The nanobody covered a face of the bacterial enamine deaminase RidA made of β-strands and the loops beside them, where nonpolar side chains lay among polar and charged ones. All effects on binding described here, like the structures behind them, were predicted by computation and not measured in a laboratory.

Target sequence: MASKRQVVNIPGLAHRAPIPNGAKIGNMVFSSAISGRDTETDKLPEEPDRQAEALFRNIRTFMKNAGATPDNIAHMTVFLKEEKLRDSINKEWVKMFPDEKDRPARHAVTGELRGGMLFQIELIAVL

Starting nanobody sequence: QVQLVESGGGSVQAGGSLRLSCAASGTTSSISVLGWFRQAPGKEREGVAALVTMSGFRYYADSVKGRFTVSLDNAKNTVYLQMNSLKPEDTALYYCAAVVRVSIENEGRAKEIYWGQGTQVTVSA

Residues were numbered sequentially along each chain, without an antibody numbering scheme. Every substitution was made in the nanobody, and each mutant was compared with the parent, meaning the best design up to that point.

The substitution p.Ala110Val enlarged a CDR3 residue that rested against target Ile19. It was predicted to be neutral. Valine kept that contact, while nanobody Arg109 gained a hydrogen bond to target Gln120 and nanobody Ile104 left target His15. The parent was retained.

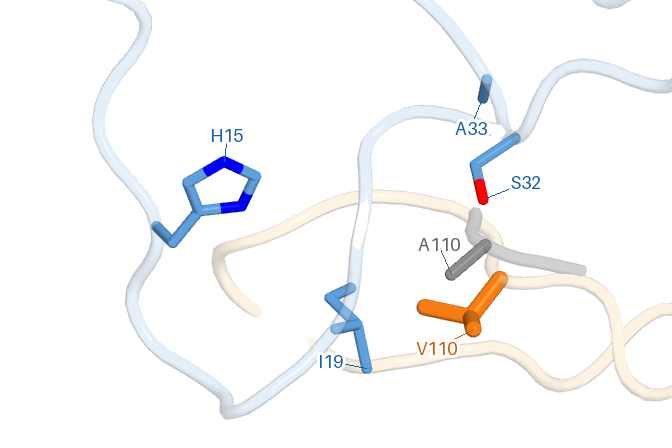
The p.Ala110Val site near target His15 and Ile19, with the old side chain gray, the new one orange and target residues blue. Here and below, any dashes link polar atoms that lie close in one sampled model; the text goes by what most predictions agree on, which may be fewer bonds.

In p.Ala110Trp, the same alanine beside target Ile19 became a bulky aromatic residue. The calculation showed no preference, and the alanine stayed. Tryptophan also lay against Ile19 and reached no new partner, suggesting room for bulk but little reward for it.

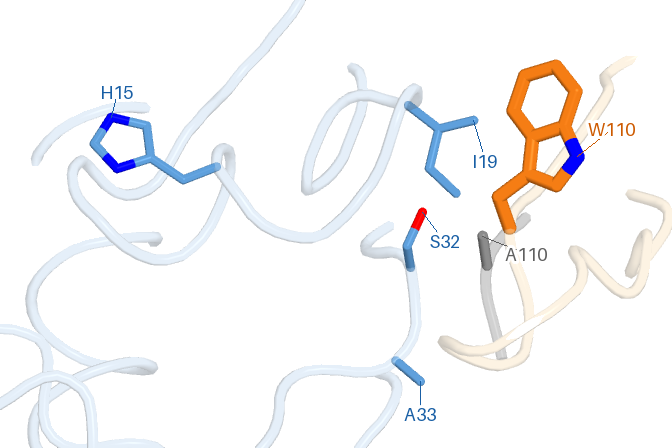
The p.Ala110Trp site with target His15, Ile19, Ser32 and Ala33.

CDR3 Asn106, which only grazed target Arg114 and Met117, acquired a negative charge in p.Asn106Glu. Predicted binding was essentially unchanged, so the parent stood. The backbone of nanobody Glu105 gained a hydrogen bond to Arg114, but the new glutamate remained peripheral and formed no salt bridge.

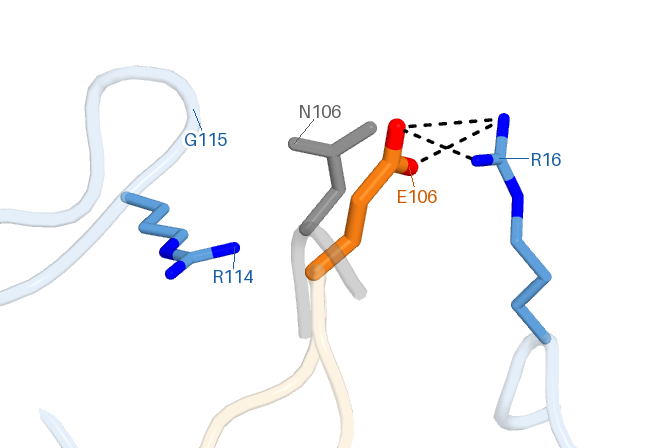
The p.Asn106Glu site with target Arg16, Arg114 and Gly115.

The mutant p.Ser55Gln lengthened a CDR2 residue that hydrogen-bonded to target His75 and lay against both His75 and His107. It was predicted to diminish binding greatly and was discarded. No reliable bound arrangement emerged, so it could only be inferred that glutamine was too long for the space by the histidines.

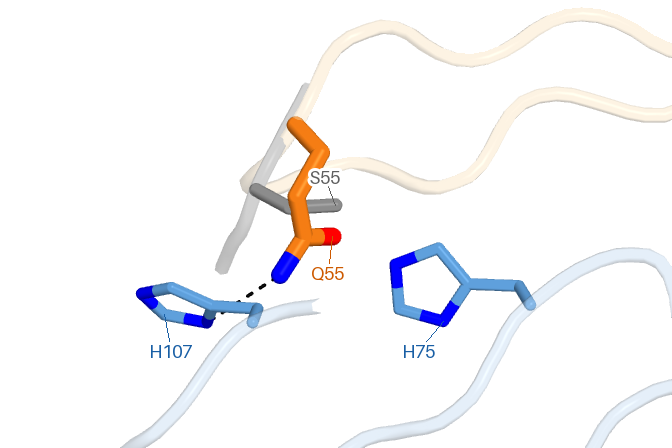
The p.Ser55Gln site with target His75 and His107.

CDR3 Lys111 formed a salt bridge with target Glu122 and, through its backbone, a hydrogen bond to target Ser32. Its replacement, p.Lys111Ile, was predicted to boost binding greatly and became the parent. Isoleucine kept the backbone bond and settled against target Phe30 and Ser31. Lysine may have paid more to bury its charge than the salt bridge returned, especially as nanobody Arg101 already paired with Glu122.

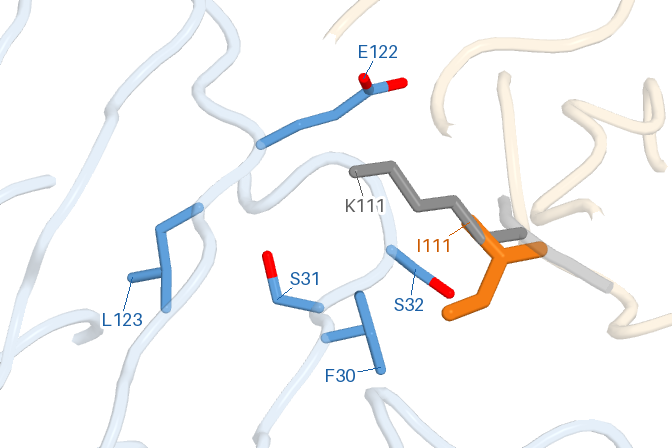
The p.Lys111Ile site with target Phe30, Ser31, Ser32 and Glu122.

Next, p.Arg101Ile replaced that CDR3 arginine, the remaining salt-bridge partner of target Glu122. The calculation disfavored it, and arginine was kept. Isoleucine touched Glu122 but could not balance its charge, and nanobody Tyr59 lost a hydrogen bond to target Asn27. The glutamate apparently still needed a positive partner.

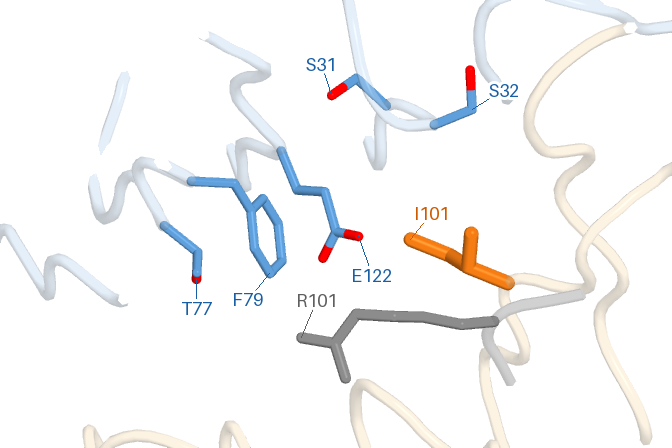
The p.Arg101Ile site with target Thr77, Phe79 and Glu122.

CDR3 Arg109 lay against target Phe79 and hydrogen-bonded to target Gln120 before the substitution p.Arg109Tyr. The exchange was predicted to be neutral and was not adopted. Tyrosine instead contacted target Ala33, with a hydrogen bond between their backbones, perhaps offsetting the lost interactions.

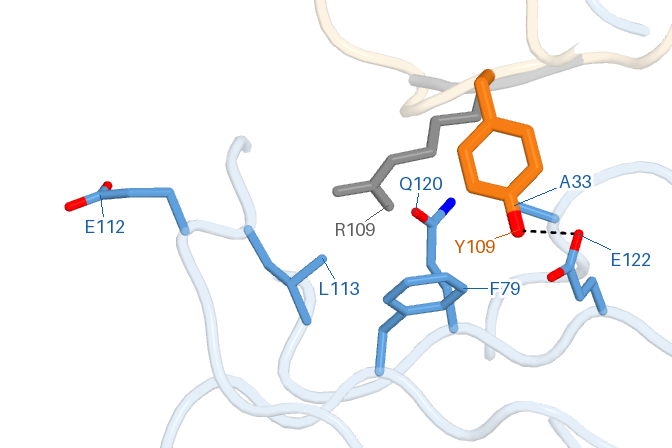
The p.Arg109Tyr site with target Ala33, Phe79 and Gln120.

With p.Ala110Ser, the CDR3 alanine touching target Ile19 gained a hydroxyl group. This mutant was expected to bind about as well as the parent, which was retained. Serine kept the contact and hydrogen-bonded to the backbone of target Pro20, while nanobody Ile104 left target Ala17. The new bond may merely have replaced one with water.

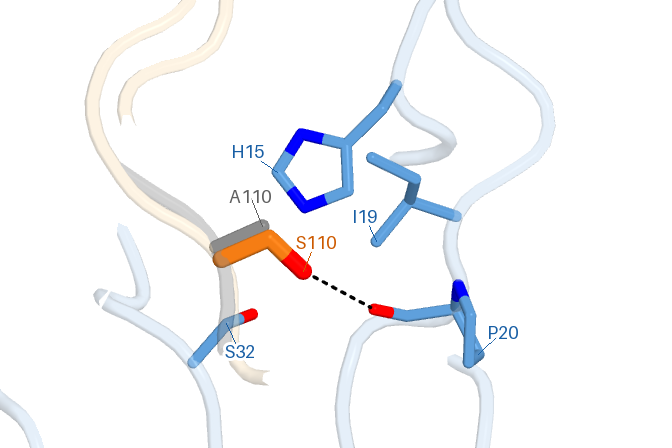
The p.Ala110Ser site with target Ile19 and Pro20.

The substitution p.Glu107Trp removed a CDR3 glutamate that touched target His15 and engaged target Arg16 through a salt bridge and a hydrogen bond to its backbone. It was predicted to be beneficial and was carried forward. Tryptophan made no persistent target contact, so its own interactions did not explain the gain. The interface may have settled differently, since nanobody Val33 and Val52 now met target Phe30 and Ile124, respectively, and the backbone of nanobody Arg109 bonded to target Ser32.

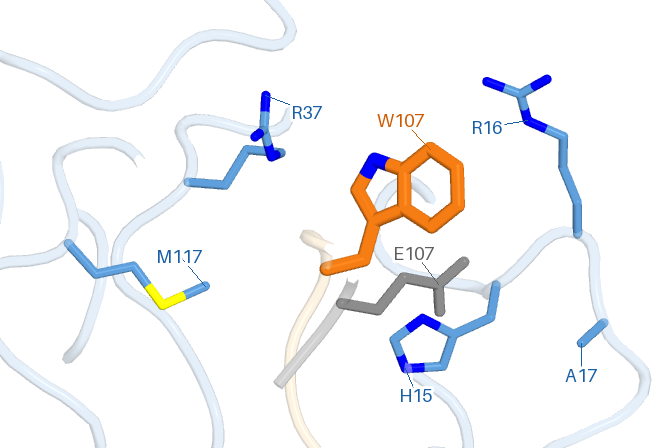
The p.Glu107Trp site with target His15, Arg16, Arg37 and Met117.

Neighboring Gly108 scarcely reached target Ala33 and Gln120, and p.Gly108Leu gave it a side chain. The mutant was expected to be a stronger binder and became the parent. Leucine nestled against target His15, Ala33 and Gln120, probably filling a gap and restraining CDR3. Nanobody Glu105 engaged target Arg16 and nanobody Ile104 regained target Ala17, although the valine contacts with Phe30 and Ile124 disappeared.

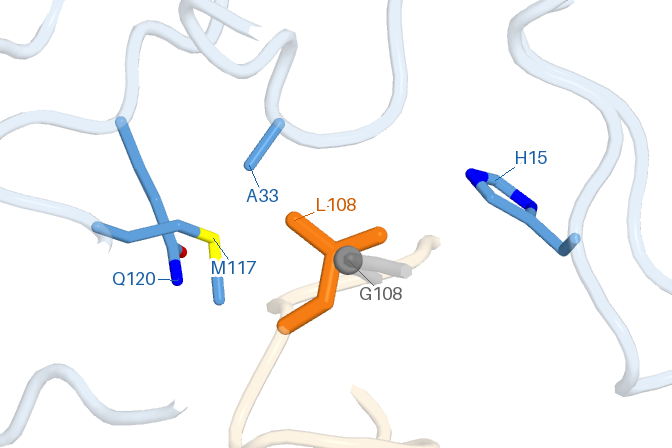
The p.Gly108Leu site with target His15, Ala33, Met117 and Gln120.

In p.Leu108Phe, an aromatic ring replaced the leucine lying among target His15, Ala33 and Gln120. This was predicted to diminish binding, so leucine stayed. Phenylalanine kept His15 but traded the other partners for target Met117, and nanobody Glu105 lost its hydrogen bonds to the backbone of target Arg16 and Ala17. The ring seemed too large or rigid for the gap.

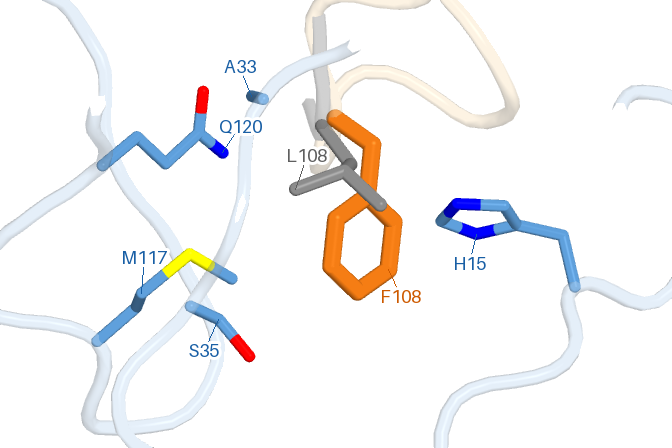
The p.Leu108Phe site with target His15, Ala33, Met117 and Gln120.

In the current parent, nanobody Trp107 lay against target Glu112 and Arg114, with its backbone bonded to target Gln120. The reversion p.Trp107Glu was expected to be a much weaker binder and was rejected. Glutamate kept only the backbone bond, and nanobody Glu105 and Arg109 lost hydrogen bonds to the target backbone. With Leu108 present, the broad indole ring apparently helped hold CDR3 in place.

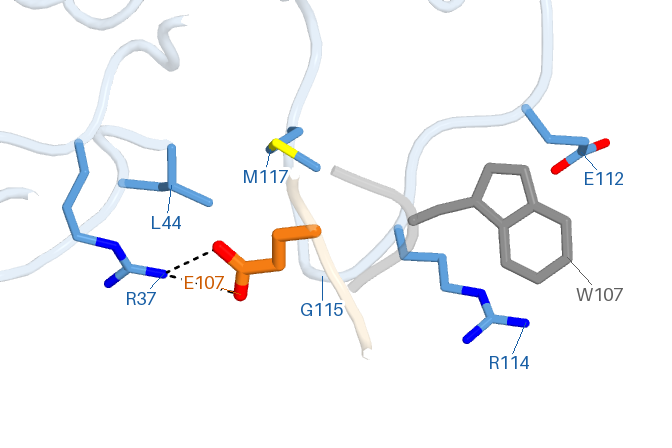
The p.Trp107Glu site with target Arg37, Glu112, Arg114 and Met117.

The substitution p.Arg109Ser shortened a CDR3 residue that now touched target Phe79 and hydrogen-bonded to target Gln120 and the backbones of Ala33 and Glu112. It was predicted to be strongly deleterious and was dropped. Serine made only glancing contacts, and nanobody Glu105 and Trp107 also lost interactions. Since tyrosine had been tolerated, albeit in an earlier parent, size may have mattered more than charge.

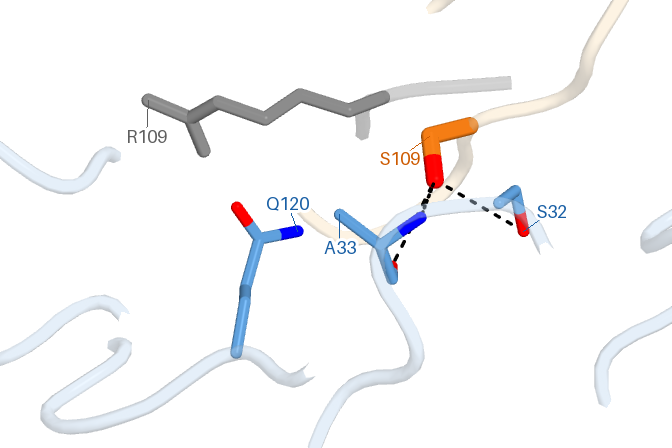
The p.Arg109Ser site with target Ser32, Ala33 and Gln120, the old binder overlaid on the new pose.

In CDR2, Phe57 covered target Ala74, His75 and Ala105. The calculation strongly disfavored p.Phe57Ile, leaving the parent in place. Isoleucine hardly reached this patch, and nanobody Tyr59 traded target Met28 and Val126 for Ala74. Hydrophobicity alone seemed insufficient without the reach and flat face of the ring.

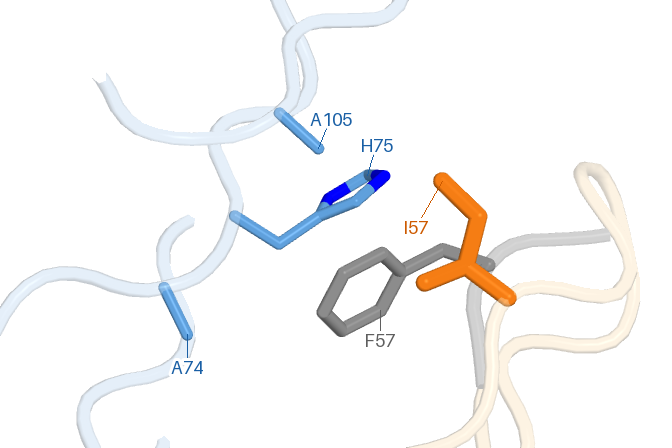
The p.Phe57Ile site with target Ala74, His75 and Ala105.

Also in CDR2, p.Met54Ala trimmed a side chain that rested on target His107 and Val109. It was predicted to be neutral and was not taken up. Alanine only brushed His107, suggesting that the flexible methionine had contributed little.

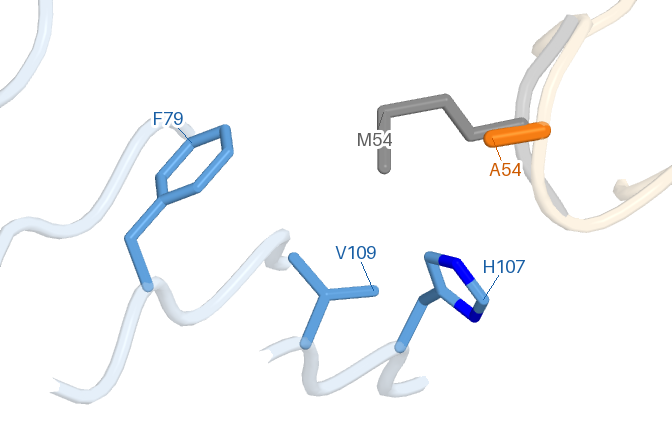
The p.Met54Ala site with target Phe79, His107 and Val109.

Nanobody Ile111, which contacted target Phe30, Ser31 and Ser32, became small and polar in p.Ile111Ser. Little change in binding was predicted, and isoleucine remained. Serine preserved the backbone bond to Ser32 and added a hydrogen bond to the backbone of Ser31. The earlier gain here may therefore have owed more to removing lysine than to adding nonpolar surface.

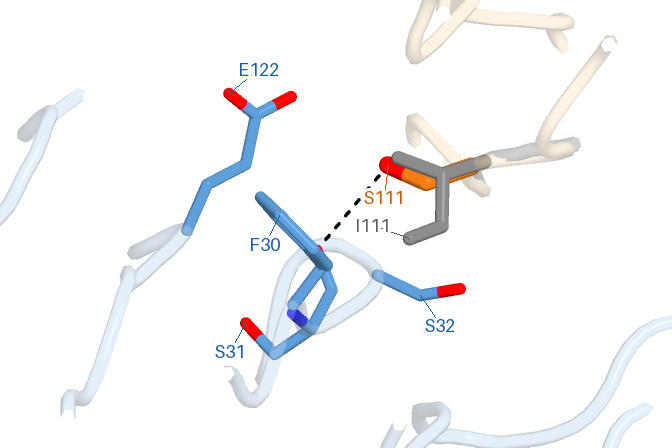
The p.Ile111Ser site with target Phe30, Ser31, Ser32 and Glu122.

The mutant p.Ile104Phe altered a CDR3 residue seated against target His15 and Ala17. It was predicted to diminish binding sharply and was set aside. Phenylalanine lay against target Ile19 instead, and nanobody Glu105 lost its bonds to the backbone of target Arg16 and Ala17. The ring probably displaced this part of CDR3.

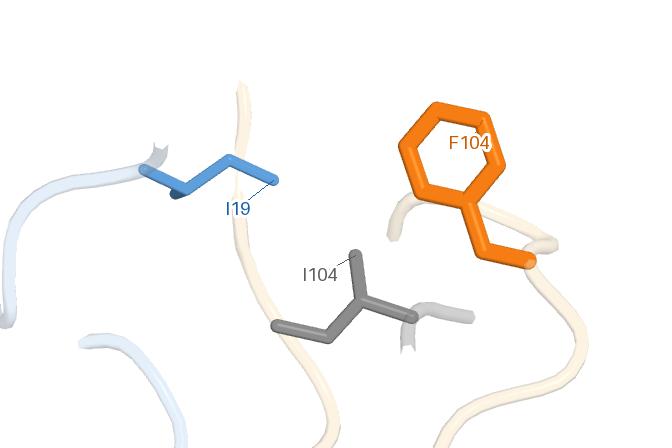
The p.Ile104Phe site with target Ile19, the old binder overlaid on the new pose.

CDR3 Val99, which touched target Phe30, was enlarged in p.Val99Phe. The calculation rated it about equal to the parent, which was kept. The ring reached both Phe30 and target Ile25, but nanobody Phe37 lost target Met28 and nanobody Ile111 lost Phe30 and Ser31. Gains and losses apparently cancelled.

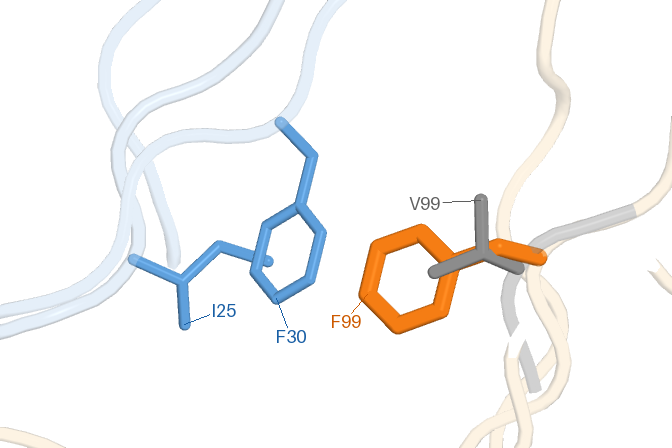
The p.Val99Phe site with target Ile25 and Phe30.

The best design overall was p.Glu107Trp + p.Gly108Leu + p.Lys111Ile. It had a confidently modelled interface and was expected to be a much stronger binder than the starting nanobody.

Final nanobody sequence: QVQLVESGGGSVQAGGSLRLSCAASGTTSSISVLGWFRQAPGKEREGVAALVTMSGFRYYADSVKGRFTVSLDNAKNTVYLQMNSLKPEDTALYYCAAVVRVSIENWLRAIEIYWGQGTQVTVSA

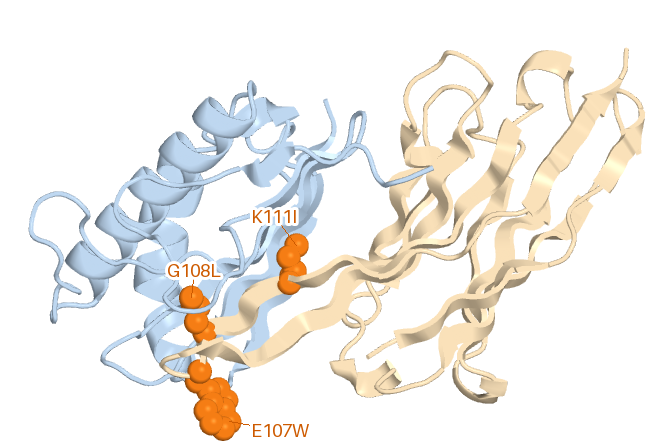
The final complex, with the target pale blue, the nanobody pale orange and the substituted side chains as orange spheres.

For this target, the predictions favored a closely fitted CDR3: isoleucine at 104 against target His15 and Ala17, tryptophan at 107 beside Glu112 and Arg114, leucine at 108 between His15, Ala33 and Gln120, and a large residue at 109. They preferred arginine at 101 to pair with target Glu122, and an uncharged residue at 111. In CDR2, they favored a small serine at 55 and an aromatic ring at 57, both by target His75. Framework Phe37, Tyr59 and Trp115 covered the nonpolar patch around target Ile25, Met28 and Phe30, but were never varied.

Nanobody positions 54, 99, 106 and 110 tolerated the alternatives tried without predicted gain. The calculations argued against phenylalanine at 104 or 108, glutamate at 107, lysine at 111, glutamine at 55, isoleucine at 57 or 101, and serine at 109. Several disfavored mutants also broke the hydrogen bonds from nanobody Glu105 to the backbone of target Arg16 and Ala17, so the predictions favored side chains that filled the available space while leaving those bonds intact.